# Antibody Fv variants against a Phd/YefM family antitoxin

The target was a type II toxin-antitoxin system Phd/YefM family antitoxin from Actinomycetes.

Target sequence: MSTATFTDLLRKPKEVLAHIDEGQVRITRRDGDDLVILRGHDLDVLEKGVALSSRLIRAIGRNKGDVAAALTDLFAWTGEFTPEELRAYAAEIEQLVYAASELGTFERLLRAQQEWKETAVAYAMGMKPVEPLELPAVPVRVNRP

Starting heavy (HC) and light (LC) chains, each numbered sequentially: VH: QVQLQESGPGLVKPSETLSLTCTVSGFSMTGLSIHWVRQAPGKGLEWLGVINYSGKAAYNTPFTSRLTISVDTSKNQFSLKLSSVTAADTAVYYCAREIPRYLQHWGQGTLVTVSS VL: EIVLTQSPDFQSVTPKEKVTITCRASQSVGNMLHWYQQKPDQSPKLLIKHASILQSGIPSRFSGSGSGTDFTLTINSLEAEDAATYYCQQSYRSLWTFGQGTKLEIK

The predicted pose of the binder on its target:
Amino acid sequence: MSTATFTDLLRKPKEVLAHIDEGQVRITRRDGDDLVILRGHDLDVLEKGVALSSRLIRAIGRNKGDVAAALTDLFAWTGEFTPEELRAYAAEIEQLVYAASELGTFERLLRAQQEWKETAVAYAMGMKPVEPLELPAVPVRVNRP
Amino acid sequence: QVQLQESGPGLVKPSETLSLTCTVSGFSMTGLSIHWVRQAPGKGLEWLGVINYSGKAAYNTPFTSRLTISVDTSKNQFSLKLSSVTAADTAVYYCAREIPRYLQHWGQGTLVTVSS
Amino acid sequence: EIVLTQSPDFQSVTPKEKVTITCRASQSVGNMLHWYQQKPDQSPKLLIKHASILQSGIPSRFSGSGSGTDFTLTINSLEAEDAATYYCQQSYRSLWTFGQGTKLEIK
């Protein structure tokens, strides 16, 4: 995070705003609260991430702590998933919600959500594939010397 | 932030076992599926197999007798062992993370040369 | 095993031209067909997923189309940085496969 004074912004706006590519810029003022300038995309990610997390927390509560059940409650397209896929989806989303506060961004959470949704839509529009992960947990070997 | 890094010996003698590890960092292994793909010099990509976090694995048909893919969740590592190697197994070996049905994150690859 | 056959194997192209690469599957893969770009000494990079969905961060001059057995990768207005080898890959069957690759060079 870069910091500049309001006077710096007025006198050298290009120099101050150049730091937005590195993240947000905090603008200090003598007689007011700090302002923050950030890319519109970064704000959208923050707002969408908070909204998704809020919906998820509420749905988890309704489903007695079951994250997979909460996600199926929220998103009908999860019906395209096998039980294994649903477990993997739920595990990733839960992990990314917890990680968002440490990472300072919801970018990974929203990307993962979108990518899982895209796969579910692809299933609905095409043939479902044969699962490679329905094999035994221990690899089966055939004919050893 | 999610990084995959292959590591291994670089040189392996014919008839011996090639052993590689793929270390995952910047992310928990829960829900991950890791694929192994190799590329012989000047050749195309060859899919070897896949394993998930729970240890379920599948192998490409030519490798079912020689290939073992495994996971150690305590070390955030996936491993590949290919037995009875020949010069035909000389390749760059990649590990890659599956986002269901495609490979978005790839390691940088590690060259393994099979030579006496 | 599903065999993916790309055409052409190699193409020398002039910048700003439109380039079309095809991938034919030996049996239907629905829309479970993905495209990768690989530059020399680099790892493959995902371009297109599920036949037609552009990966985040990939320039809009890349597009994909097709379903079932016949797929096309299109590069509108080729740029010098697009010189690379391109692979299709299917994930419909448990044994994933790649096409043999298409190498693009700049004239």

Every structure, and every gain, loss or unchanged result, was a computational estimate rather than a measurement.

1. LC p.Gly30Ile replaced a CDR-L1 glycine that grazed target Met127. The variant looked like a worse predicted binder than the starting sequence, which remained the working design. It could not be placed reliably on the target. The loop may have needed glycine's small size or backbone freedom, both of which a branched side chain removes.

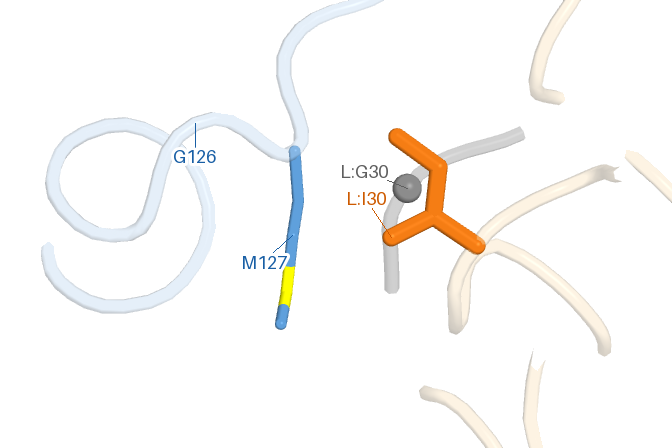
LC p.Gly30Ile beside target Gly126 and Met127, with the old residue gray, the new side chain orange and target residues blue. Dashes in these pictures mark polar contacts in a single prediction; the text counts only contacts that most of the models share.

2. HC p.Gly31Phe/LC p.Tyr92Glu changed a CDR-H1 glycine that brushed target Ala88 and a CDR-L3 tyrosine that lay against target Met127, Lys128 and Pro129, with a backbone hydrogen bond to target Val130. Predicted binding strength seemed lower than for the working design. No dependable pose emerged. Glutamate was probably a poor substitute for a ring resting on that loop, although the phenylalanine may also have contributed.

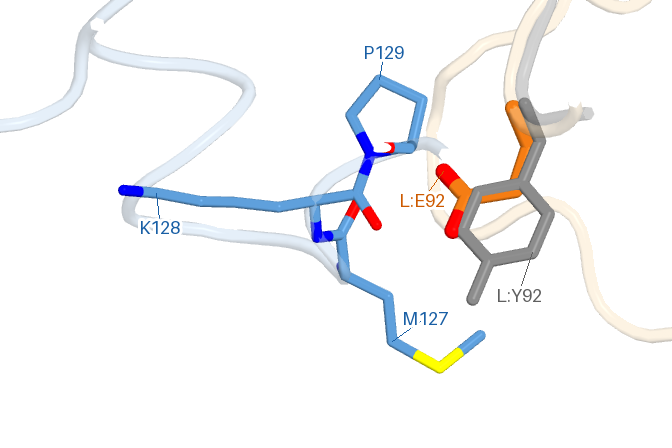
LC p.Tyr92Glu, overlaid on the earlier pose, with target Met127, Lys128 and Pro129.

3. HC p.Pro100Thr/LC p.His50Lys altered two hydrogen-bond partners of target Thr119. The CDR-H3 proline also rested on target Trp116, and the CDR-L2 histidine on target Thr119 and Ala122. When introduced together, the mutations were predicted to impair binding. The binding geometry was unresolved. Losing either compact ring could have loosened the fit against the helix.

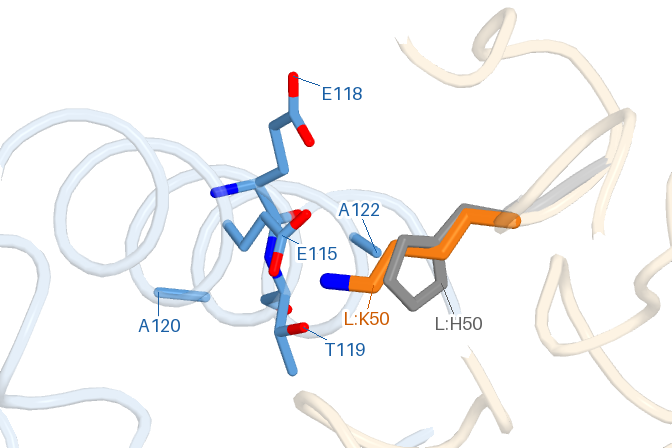
LC p.His50Lys, overlaid on the earlier pose, with target Glu115, Glu118, Thr119 and Ala122.

4. LC p.Asn31Trp/p.His50Tyr enlarged the CDR-L1 asparagine that hydrogen-bonded to the backbone of target Ala122, along with the histidine on target Thr119 and Ala122. In the prediction, this variant looked like a worse binder than the working design. Its placement was uncertain. Two larger aromatics may have crowded the same stretch of helix, but neither mutation was tried alone.

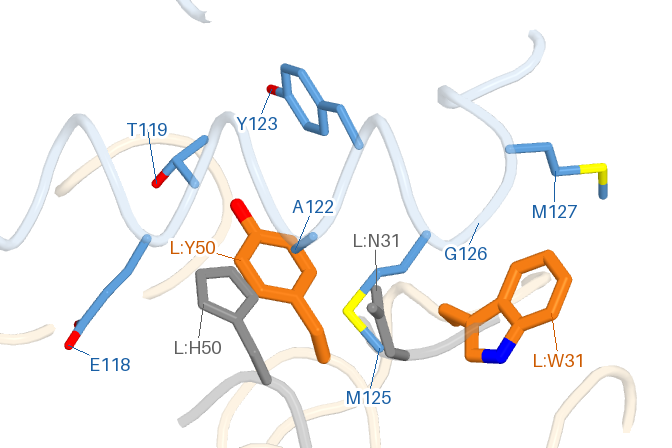
LC p.Asn31Trp/p.His50Tyr near target Thr119, Ala122, Tyr123 and Met125.

5. HC p.Tyr102His exchanged a CDR-H3 ring that only skimmed target Glu115 and Thr119. Computed binding strength seemed level with the working design, which was kept. The histidine made no lasting target contact, LC His50 lost its hold on target Thr119, and HC Arg101 lost its hydrogen bond to target Tyr123. The contacts did not explain why these losses were tolerated.

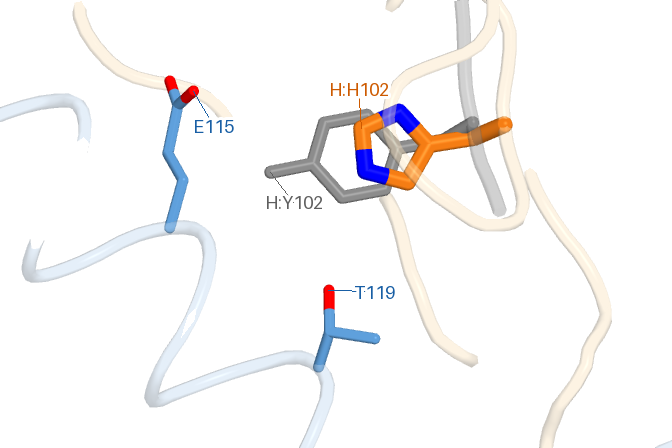
HC p.Tyr102His with target Glu115 and Thr119.

6. HC p.Tyr102Gly removed the same side chain from beside target Glu115 and Thr119. In this binder, the mutation impaired modelled binding. No trustworthy complex was obtained. Since histidine had been tolerated, a ring here may have supported the shape of CDR-H3, whereas glycine left it too flexible.

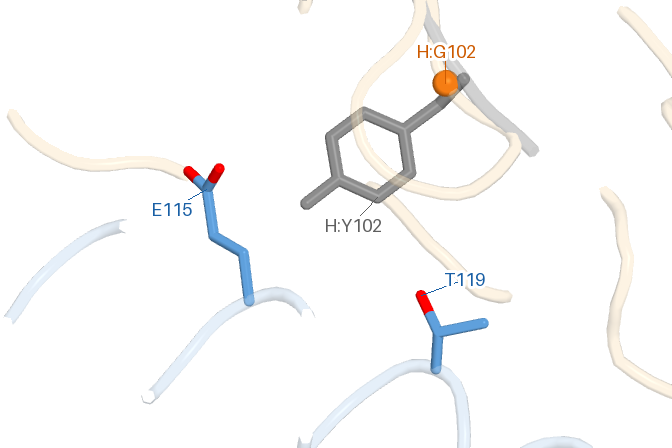
HC p.Tyr102Gly, overlaid on the earlier pose, with target Glu115 and Thr119.

7. HC p.Gly55Lys put a long, positive side chain in CDR-H2, where glycine had brushed target Val138. The variant looked like a better predicted binder and became the working design. The lysine only grazed target Arg144, and HC Val50 no longer rested on target Leu133. These contacts did not account for the gain.

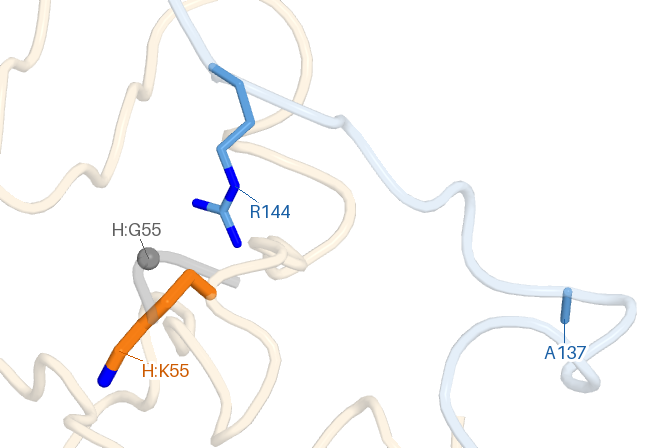
HC p.Gly55Lys with target Ala137 and Arg144.

8. HC p.Ala58Asn/p.Ile99Lys changed a CDR-H2 alanine that by then had no persistent target contact and a CDR-H3 isoleucine lightly touching target Glu92 and Glu115. Predicted binding strength seemed higher than for the working design, and both mutations were carried forward. HC Lys99 formed salt bridges with both glutamates and lay against target Trp116, while HC Asn58 met target Leu135. The pose shifted, bringing HC Pro100 against target Glu85 and breaking the hydrogen bond from LC Gln55 to target Glu115. Lysine plausibly suited this site by offering a charged tip to the acids and a hydrocarbon stem to the tryptophan, although its share of the gain was not isolated.

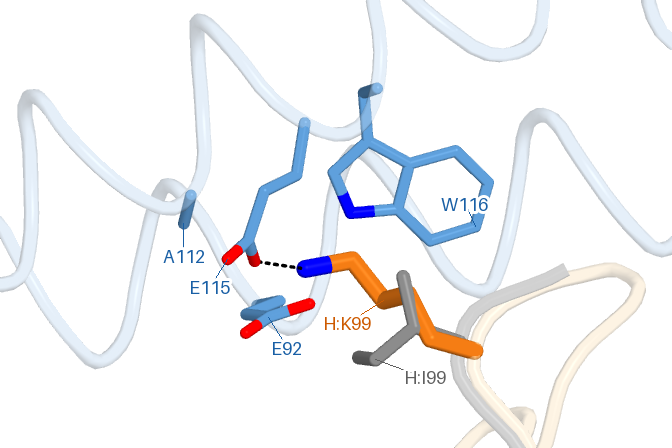
HC p.Ile99Lys among target Glu92, Ala112, Glu115 and Trp116.

9. HC p.Lys55Gly/LC p.Arg93Ser restored glycine where lysine had skimmed target Ala137 and Val138, and shortened a CDR-L3 residue that leaned on target Val130. Together, the mutations improved computed binding, and both entered the working design. HC Gly55 had no stable contact, and LC Ser93 only just reached target Val130. Elsewhere, HC Val50 and Asn52 settled on target Leu133, and HC Asn58 hydrogen-bonded to the backbone of target Pro132. Removing one or both long side chains may have let this target loop sit closer to CDR-H2. Whatever HC Lys55 had offered earlier was dispensable in this combination.

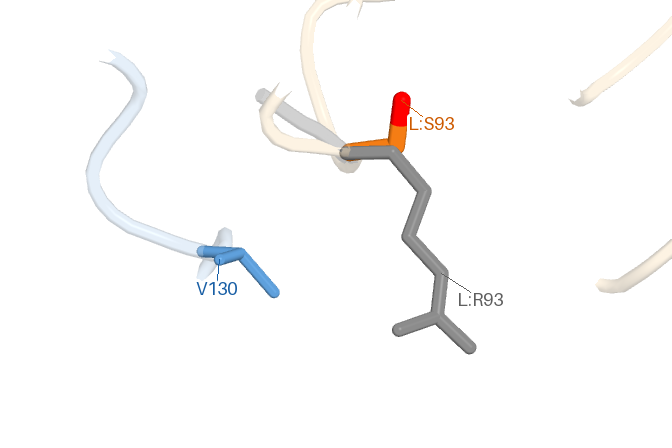
LC p.Arg93Ser beside target Val130.

10. HC p.Arg101Trp replaced a CDR-H3 arginine that formed salt bridges with target Glu85 and Glu131, hydrogen-bonded to target Tyr123 and the Val130 backbone, and lay against target Tyr123 and Pro129. The variant looked like a far worse predicted binder than the working design. Tryptophan kept the contacts with target Tyr123 and Pro129 but lost the salt bridges and backbone bond. The pose moved, and CDR-H2 lost part of its grip. Arginine's charge and polar reach probably supplied what bulk could not.

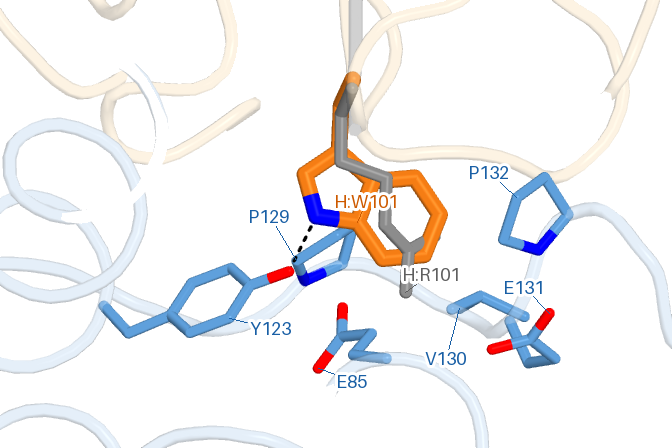
HC p.Arg101Trp with target Glu85, Tyr123, Pro129, Val130 and Glu131.

11. LC p.Asn31Phe replaced the asparagine that touched target Ala122 and hydrogen-bonded to its backbone. Modelled binding strength seemed level with the working design, and the mutation was not kept. Phenylalanine rested on target Met125 and Gly126, and LC Ser94 gained contact with target Pro132. The new packing may have offset the missing hydrogen bond.

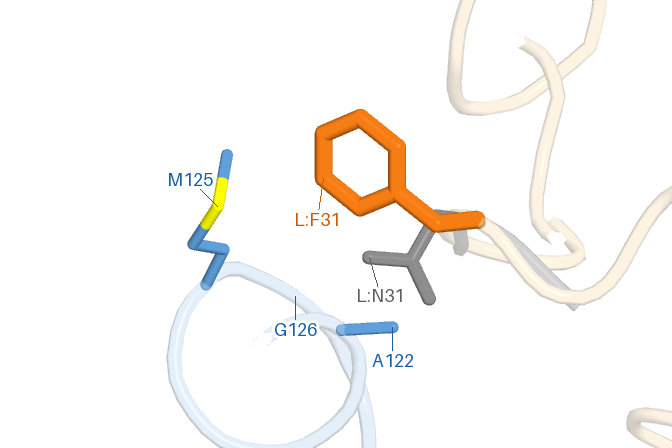
LC p.Asn31Phe with target Ala122, Met125 and Gly126.

12. LC p.Gly30Ala/p.Asn31Asp changed the glycine near target Met127 and the asparagine bonded to target Ala122. When introduced into this binder, the pair was predicted to impair binding severely. Both new residues touched target Met127, and LC Asp31 stayed against target Ala122 without the hydrogen bond. In a shifted pose, HC Tyr53 gained a hydrogen bond to target Arg87, but CDR-H2 lost contacts with target Pro132 and Leu133. Because phenylalanine had been tolerated at LC position 31, the missing bond alone was an unlikely cause. The added negative charge or the loss of glycine, as in variant 1, was more plausible.

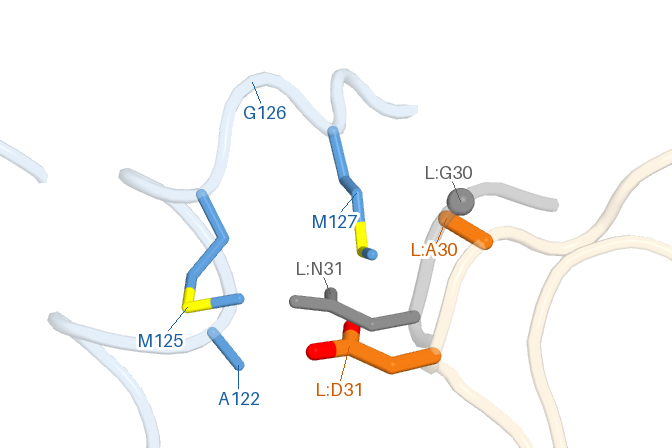
LC p.Gly30Ala/p.Asn31Asp with target Ala122, Met125, Gly126 and Met127.

13. HC p.Asn58Tyr/p.Arg101Trp replaced the asparagine bonded to the backbone of target Pro132 and the arginine bridging target Glu85 and Glu131. As modelled, the variant looked like a far worse binder than the working design. It had no reliable pose. The tryptophan had been very costly alone and could have explained this result, leaving the tyrosine's effect unknown.

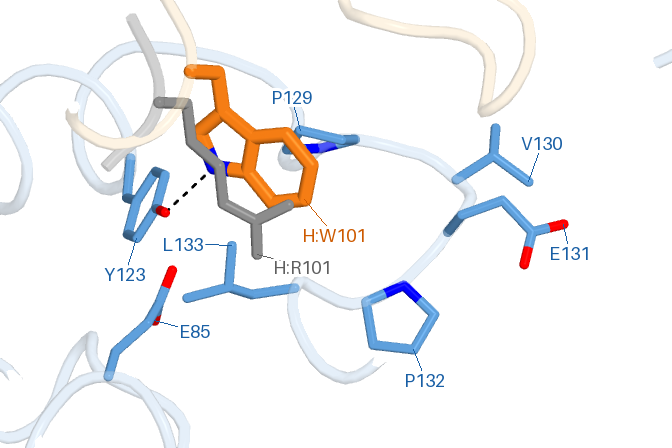
HC p.Arg101Trp with target Glu85, Tyr123 and Pro129 through Leu133.

14. HC p.Gly26Glu added an acidic side chain to a CDR-H1 position whose backbone hydrogen-bonded to target Gln95. Predicted binding strength seemed level with the working design, which stayed unchanged. The glutamate only brushed target Gln95, HC Ser28 lost its backbone bond to that residue, and LC Lys49 lost its salt bridge to target Glu115. Those interactions may have contributed little.

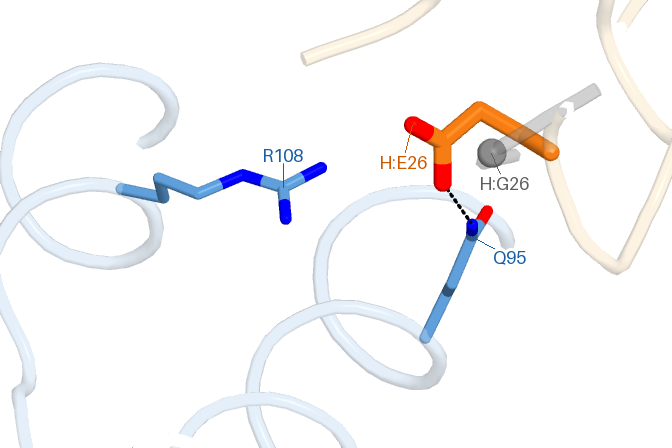
HC p.Gly26Glu with target Gln95 and Arg108.

The best design overall was variant 9, which differed from the start by HC p.Ala58Asn/p.Ile99Lys and LC p.Arg93Ser. It was predicted to bind far better than the starting design, and its interface was modelled with moderate confidence.

Final sequence: VH: QVQLQESGPGLVKPSETLSLTCTVSGFSMTGLSIHWVRQAPGKGLEWLGVINYSGKANYNTPFTSRLTISVDTSKNQFSLKLSSVTAADTAVYYCAREKPRYLQHWGQGTLVTVSS VL: EIVLTQSPDFQSVTPKEKVTITCRASQSVGNMLHWYQQKPDQSPKLLIKHASILQSGIPSRFSGSGSGTDFTLTINSLEAEDAATYYCQQSYSSLWTFGQGTKLEIK

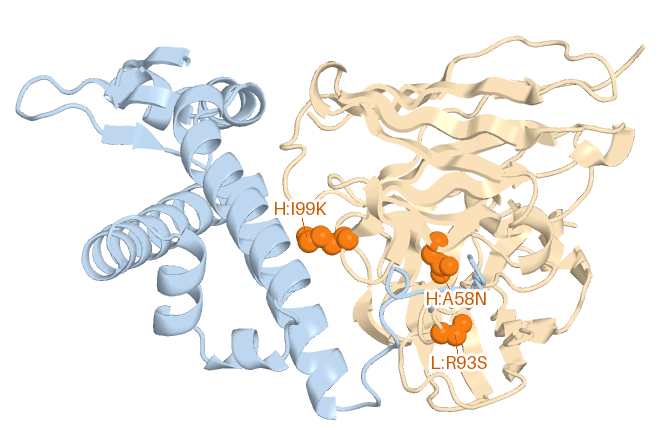
The whole final complex, with the target pale blue, the binder pale orange and side chains that differ from the start as orange spheres.

The predictions favored a positively charged CDR-H3 facing the target's glutamates. The clearest case was HC Arg101, between target Glu85 and Glu131. HC Lys99 bridged target Glu92 and Glu115, with HC Arg97 also pairing with target Glu92 and HC Pro100 resting on target Trp116. Along the target loop, the favored design had aromatic LC Tyr92, small LC Ser93 and hydrogen-bonding HC Asn58, with HC Val50 and Asn52 against target Leu133. Compact LC His50 sat on target Thr119. The preferences at HC positions 58, 99 and 100 and LC positions 50, 92 and 93 rested only on paired mutations.

The predictions also favored glycine at LC position 30, neutral asparagine or phenylalanine at LC position 31, and a ring at HC position 102. They argued against trading HC Arg101 for aromatic bulk, enlarging LC Gly30 or stripping HC Tyr102 to glycine, and, less certainly, against acids at LC positions 31 and 92 or longer side chains at LC position 50.